# Interface chemistry of a minibinder against a bacterial nuclease domain

A binder at this site has to satisfy a chemically mixed surface, where lysines and hydrogen-bonding side chains lie among aliphatic and aromatic ones. Polar groups that give up water need new partners, while nonpolar groups need a close fit. The target is a bacterial Phage-Barnase-EndoU-ColicinE5/D-RelE like nuclease 4 domain-containing protein, and the sequence shown may be just one domain of it. The binder is a three-helix minibinder of 63 residues. Every structure and effect described here is computed, with no laboratory measurement behind it.

Target sequence: MKEANMTNKFTGYKKLSINDLKKFEYNLEHIRNAAIFFKDHFLSKEMIYSTEKESTSVIFQRSNFMHLCGIYYEPGASEFFNLALLKQIDLNKVYIKNDGTTFQKLSVLISIDFLINPEITLSSGAIYLNLSFDKALRTKTRVFALTLINDNHLFIPQSLLNLRTMNDFPKGNKIIGIKSVHLEDKTEIIYL

Starting binder: MSRRDRIRRLNRRRAKRFFRRQIAAEGFDPDDPEYRAVIDEMASDLGNMIADDGYPHIAEQLA

In silico complex, binder last:
């Protein structure tokens, strides 16, 4: 069958196989807990990470969560987040990356609280495998790095990378301040 | 293929080209398997993000 749709699966994604389904189900509580953390600490907040040299403002949006998990959800990224909170994700509508990186991201999702922990570091202009990206938040131990990309002087999360598979991701500068500022009422929370 | 899926593919391709160009500009081989794997992961993540969230400033930079 040589129809134009022979490769009509989403590029780089696949539906959950029976084995994938079991692995995914193991992660549902972790996904929910990470979604709760994301809602409680990141949504509607300017997250400000400070080193001796600079402060970096990061904006997390509801729809960013699905992408950090390495998931494509048919009803959309915001719906994925809402259903993750309720532990009501329809597994028939979940696609994961063909290359196994979805489960690599999910395995470090339980450590998402490192993003408000003083053991996080901030890289500016870091080069990993000679790739250039604007900034990254990297755990001091080899757990994860969250790459950041500049969008009009505010940074957004780009990619959650499992450091167990990336030996030489550079450590950043020491974080000396972590706080959030609520975007509407300007309430501050100091984490470091 | 949906409009959103076409946007994902376009932005993944553009992001991949952007990252490959950076590797090549530093004098390294972007087809090295280790670089290619990371490029593909980051390009996929960025393309999906643009498709769902818009980020027109970033999308324009990749064009």

All changes are in the binder. Each candidate is made from, and compared with, the best design so far, called the working design.

## The far ends of helices 2 and 3

The first candidate carries p.Asp53His, in helix 2, where the aspartate hydrogen-bonds to target Ser63 and Asn64. The modelled interaction gets much weaker, and the starting design stays. No reliable pose emerges, so the histidine's contacts are unknown. A bulkier, mostly neutral ring may be unable to replace a compact carboxylate as a hydrogen-bond acceptor.

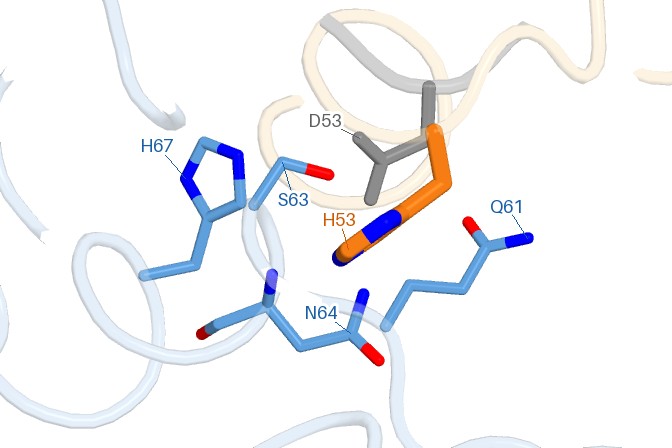
The p.Asp53His variant laid onto the earlier pose, with the old side chain in gray, the new one in orange and target Gln61, Ser63, Asn64 and His67 in blue. Here and below, any dashes link polar atoms that lie close in one sampled model; only those that persist from model to model count as bonds in the text.

In the same helix, p.Asn48Asp replaces an amide that hydrogen-bonds to and rests against target Tyr13. The change is predicted to be beneficial and enters the working design. Aspartate keeps both contacts. Elsewhere, binder Val38 meets target Met166 and the binder's Met42 backbone bonds to target Gln158, while binder Tyr35 loses its bond to target Asn130. A carboxylate may accept the tyrosine's hydrogen bond more strongly, and its charge should suit nearby target Lys97.

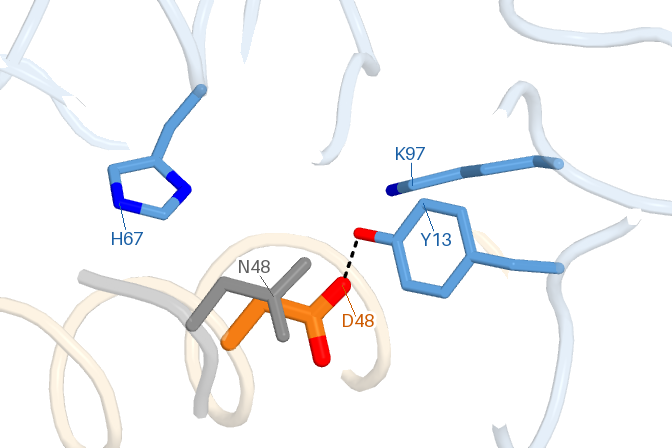
The p.Asn48Asp change beside target Tyr13, His67 and Lys97.

Near the end of helix 3, p.Leu62Asp alters a leucine with no lasting target contact. The candidate is far less likely to bind, by the model, and is dropped. It cannot be placed on the target with confidence. Lost contacts offer no explanation, but the leucine may help hold the binder's helices together, a role that a charged side chain fills poorly.

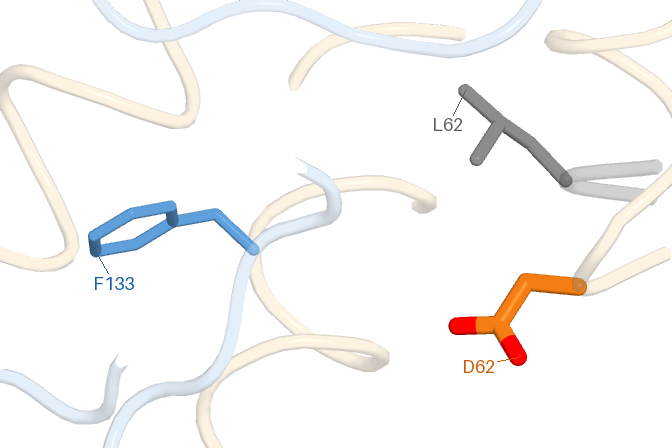
The p.Leu62Asp change with target Phe133.

## The middle of helix 2 and the flank of helix 1

The change p.Glu41Pro removes a helix 2 glutamate that forms a salt bridge with target Lys105 and lies against target Thr101 and Leu161. It is predicted to impair binding and is not kept. Proline only grazes target Lys97 and Ser159. Binder Asp48 picks up a salt bridge to target Lys97, but the backbone bond from binder Met42 to target Gln158 disappears. The cost could come from the missing charge, from proline distorting the helix, or from both.

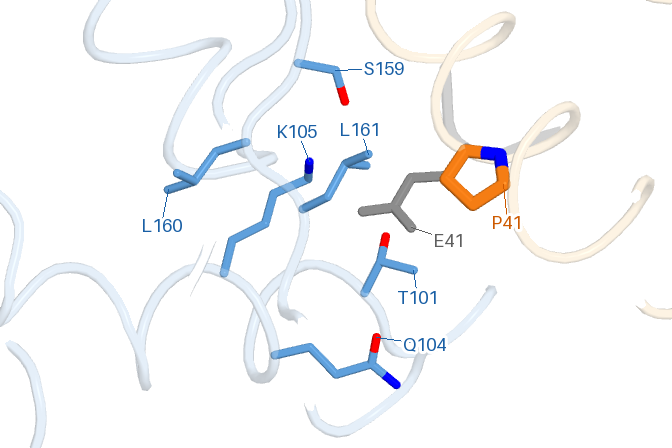
The p.Glu41Pro change among target Thr101, Gln104, Lys105, Ser159 and Leu161.

The next candidate combines p.Phe19Leu and p.Ser44Glu. The phenylalanine, in helix 1, sits against target Leu131 and Phe133, and the serine, in helix 2, hydrogen-bonds to target Lys97. Together the changes are predicted to be strongly deleterious, and neither is retained. Leu19 contacts target Ser132 instead, while Glu44 pairs with target Lys97 but also approaches the like charge of target Asp99. Binder Met42 and Leu46 lose their contacts with target Gln158. Reduced nonpolar packing and charge repulsion are both plausible causes, and this candidate cannot separate them.

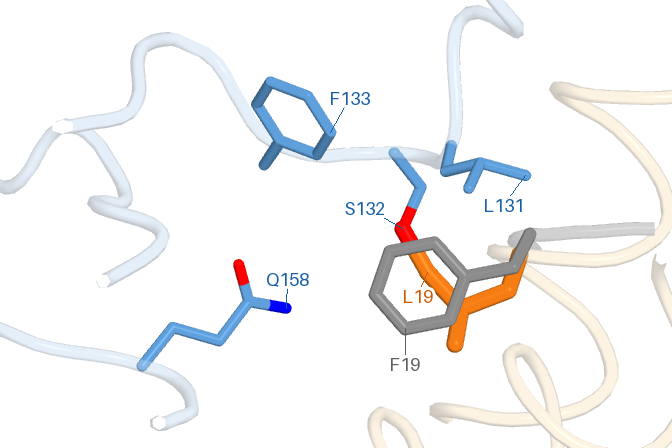
The p.Phe19Leu change with target Leu131, Ser132, Phe133 and Gln158.

With p.Asp48Pro, the aspartate that bonds to and leans on target Tyr13 is exchanged. The modelled interaction gets weaker, so Asp48 remains. Proline makes only glancing contact with target Tyr13 and His67, and the backbone bond from binder Met42 to target Gln158 is again lost. Unlike asparagine or aspartate, proline has no side-chain group to bond with the tyrosine, and it probably strains the helix as well.

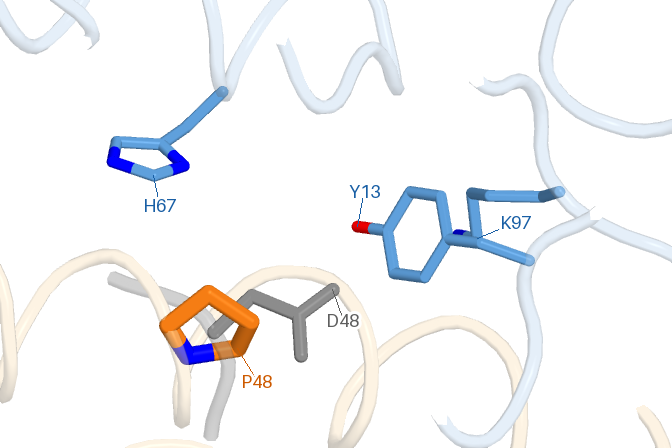
The p.Asp48Pro change beside target Tyr13, His67 and Lys97.

In helix 1, p.Phe18Trp enlarges a ring that rests on target Ser132. The change is predicted to be neutral and is left out. Tryptophan contacts the same serine, as binder Phe19 now does too. A small polar partner seems to offer little to the extra aromatic surface.

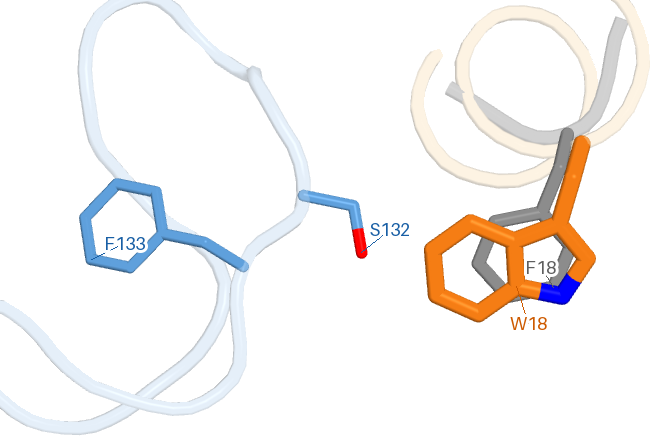
The p.Phe18Trp change near target Ser132 and Phe133.

## The start of helix 2

The change p.Tyr35Trp also enlarges a ring, here one that lies against target Tyr128. The candidate is far more likely to bind, by the model, and becomes the working design. The pose shifts, and Trp35 settles against target Met166, Phe169 and Pro170. Binder Phe28 reaches target Asp168 and Pro170, and binder Glu34 reaches target Met166. In helix 1, Arg4 and Arg8 leave target Tyr72, and Ile23 leaves target Leu131. The broad indole probably covers this nonpolar target loop well enough to outweigh those losses.

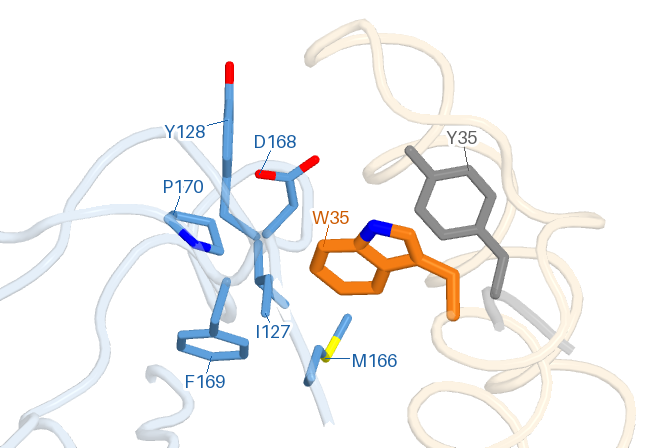
The p.Tyr35Trp change with target Tyr128, Met166, Asp168, Phe169 and Pro170.

## Helices 1 and 3

In helix 3, p.Ala59Val adds bulk where the alanine has no stable contact with the target. The modelled interaction is essentially unchanged, and the alanine stays. Valine makes no stable contact either, and a few hydrogen bonds rearrange elsewhere without apparent net effect.

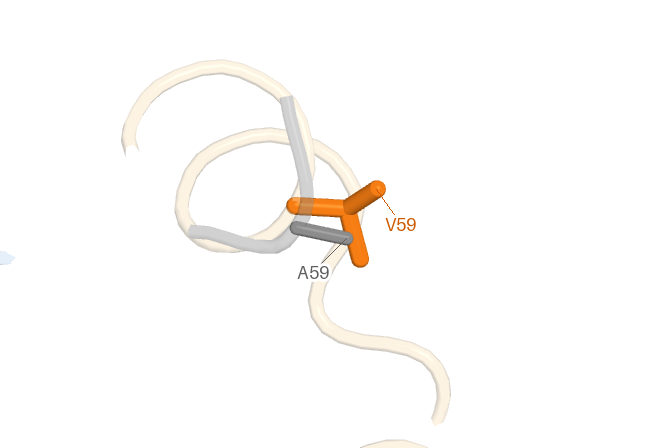
The p.Ala59Val change, with no target residue close enough to be drawn.

Another candidate pairs p.Arg3Glu with p.His57Asp. The arginine, in helix 1, has no persistent target contact, and the histidine, in helix 3, rests on target Asn152. The pair is predicted to impair binding severely and is discarded. The pose shifts, and neither new residue holds a contact with the target. Added negative charge may be unwelcome, for example near target Asp151, but the contacts do not establish a cause or assign it to either change.

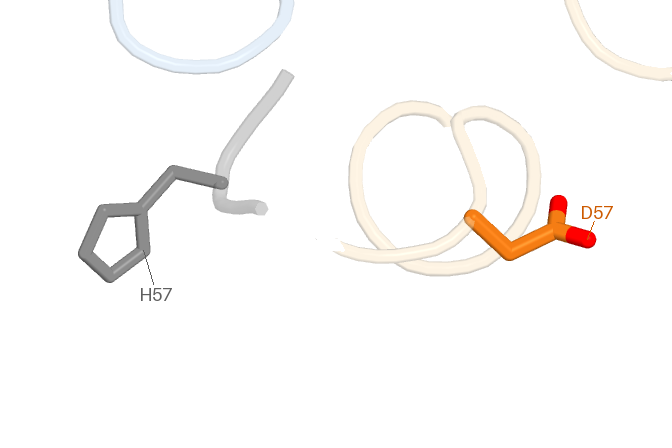
The p.His57Asp change, shown with the old binder laid onto the new pose and no target residue close enough to be drawn.

The changes p.Arg8Tyr and p.Glu26Ala come together in helix 1. Arg8 no longer has a regular target partner, whereas Glu26 lies against target Ala126. The modelled interaction gets stronger, and both join the working design. Tyr8 rests on target Thr11, Ala26 makes no lasting contact, and binder Arg12 loses its bond to the backbone of target Thr11. The new ring contact may help, as may removing a carboxylate from beside a nonpolar residue, but neither change is tested alone.

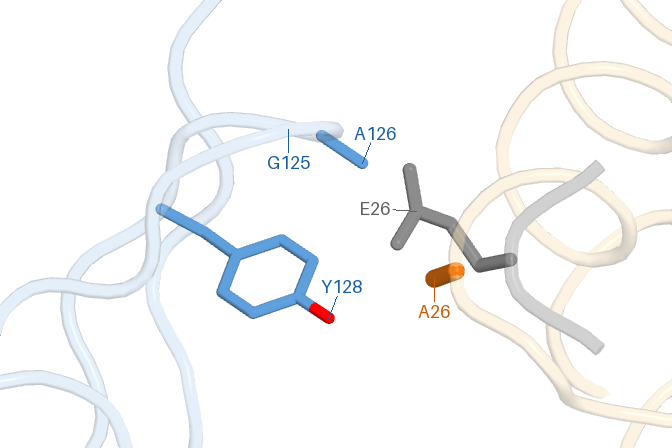
The p.Glu26Ala change near target Gly125, Ala126 and Tyr128.

## Acidic positions in helix 2 and the interface rim

The change p.Asp45Ser replaces a helix 2 aspartate that forms salt bridges with target Lys97 and Lys105 and both bonds to and rests on target Ser159. It is predicted to be highly deleterious, and Asp45 is retained. Serine manages a hydrogen bond to the backbone of target Gln158. Binder Glu41 picks up target Lys97 but leaves target Thr101. A neutral hydroxyl apparently cannot stand in for a carboxylate between two positive charges.

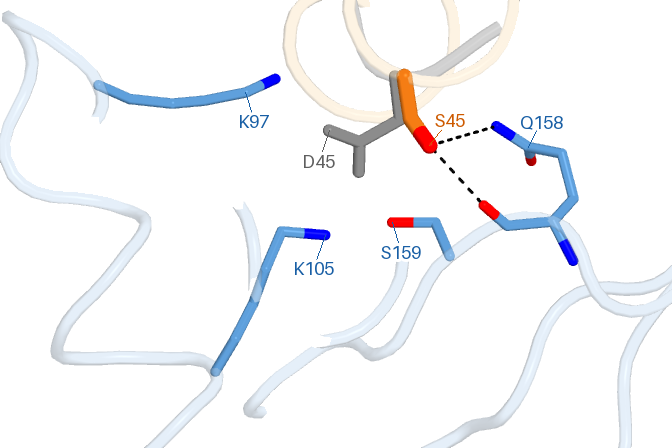
The p.Asp45Ser change among target Lys97, Lys105, Gln158 and Ser159.

Early in helix 2, p.Glu34Asp shortens a side chain that touches target Met166. The candidate is about as likely to bind, by the model, and is not adopted. Aspartate touches the same methionine, suggesting that this contact does not need the longer reach.

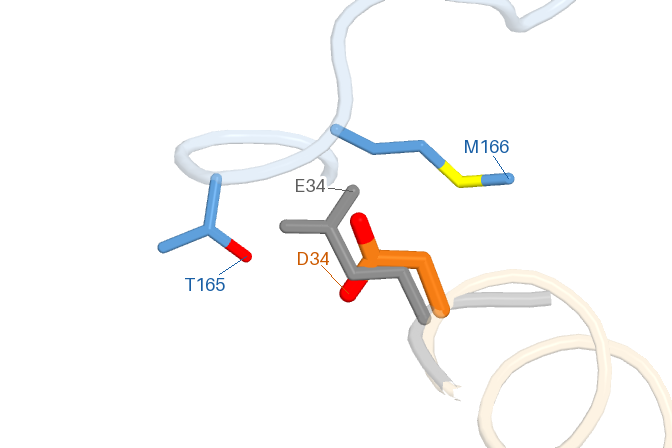
The p.Glu34Asp change beside target Thr165 and Met166.

In helix 1, p.Gln22Ala trims a glutamine that has no consistent target contact in the current pose. No real effect on binding is predicted, and the working design stands. Alanine also lacks a partner, so there is probably little at stake here.

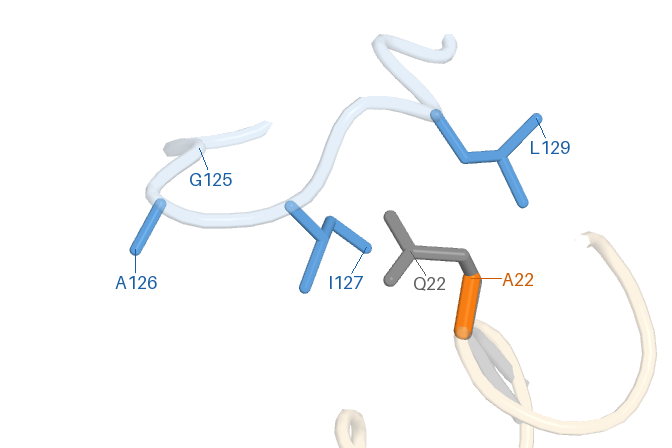
The p.Gln22Ala change with target Gly125, Ala126, Ile127 and Leu129.

With p.Glu34Leu, the glutamate against target Met166 gives way to a nonpolar side chain. The change is predicted to be neutral, and Glu34 stays. Leucine keeps the methionine contact. Since glutamate, aspartate and leucine fare alike, the position may be too exposed for its chemistry to matter much.

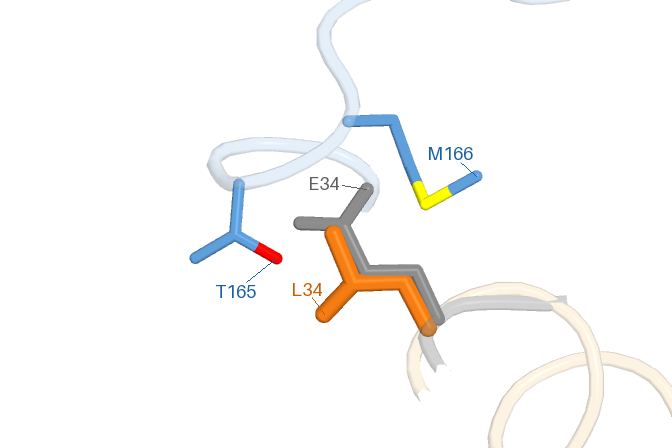
The p.Glu34Leu change beside target Thr165 and Met166.

The change p.His57Gly removes the helix 3 ring that rests on target Asn152. The modelled interaction holds about level, and the change is not carried forward. Glycine just brushes target Asp151. The histidine contact therefore looks dispensable, which suggests that the earlier p.Arg3Glu and p.His57Asp result owes more to altered charge than to the missing ring.

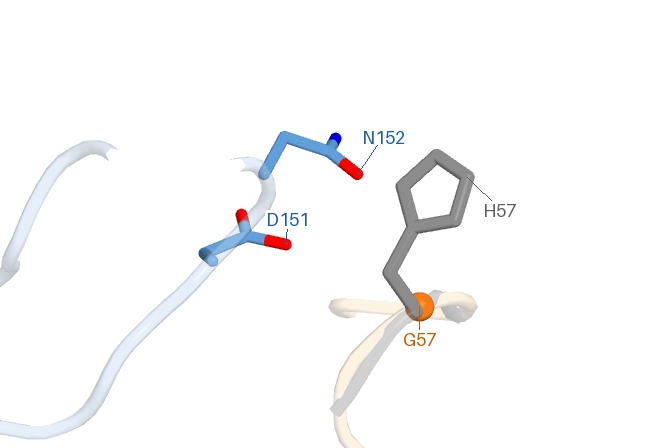
The p.His57Gly change near target Asp151 and Asn152.

In helix 1, p.Arg9Asp reverses the charge of a residue that hydrogen-bonds to and lies against target Thr11. It is predicted neither to improve nor to impair binding, and Arg9 remains. Aspartate scarcely reaches the threonine, while binder Glu34 gains a bond to the backbone of target Asn167. The arginine's contact may be worth little, or its loss may be offset.

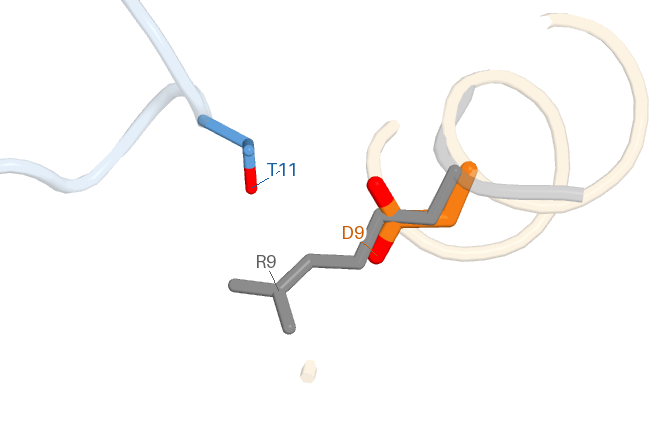
The p.Arg9Asp change with target Thr11.

## The resulting interface

The best design overall carries p.Arg8Tyr, p.Glu26Ala, p.Tyr35Trp and p.Asn48Asp. It is far more likely to bind than the starting design, by the model, and its interface is predicted with confidence.

Final binder: MSRRDRIYRLNRRRAKRFFRRQIAAAGFDPDDPEWRAVIDEMASDLGDMIADDGYPHIAEQLA

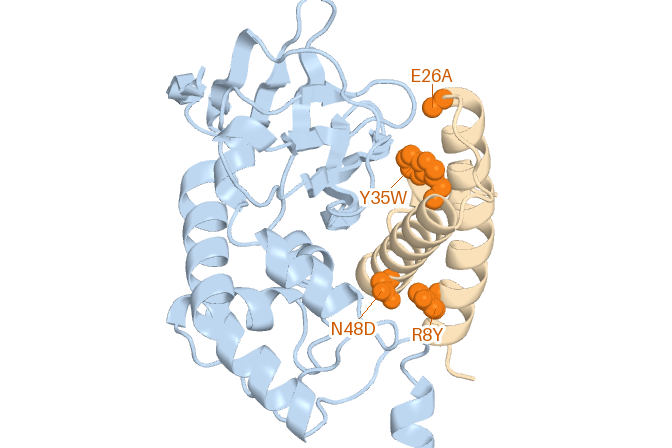
The whole final complex, with the target in pale blue, the binder in pale orange and the side chains that differ from the start as orange spheres.

The predictions favor an intact helix 2 with a row of acidic side chains. Binder Asp45 pairs with target Lys97 and Lys105, Glu41 with target Lys105, and Asp48 with target Tyr13 and Lys97. Binder Asp53, which bonds to target His67 in the final model, is favored over histidine. The largest predicted gain comes from a broad aromatic side chain, tryptophan, at binder position 35, against target Met166, Phe169 and Pro170. Binder Met42, Leu46, Met49, Tyr55 and Ile58 supply further packing, though none is varied here.

Tyr8 and Ala26 in the binder are favored as a pair, while positions 9, 18, 22, 34, 57 and 59 tolerate the single changes tried. The predictions disfavor proline at binder positions 41 and 48, loss of the carboxylate at 45, and aspartate in place of Leu62, even though that leucine has no lasting target contact. The combinations of Leu19 with Glu44 and of Glu3 with Asp57 are also disfavored. Negative charge thus appears useful where the target offers a lysine or a hydrogen-bond donor with no like charge close by, and is not a general route to stronger predicted binding.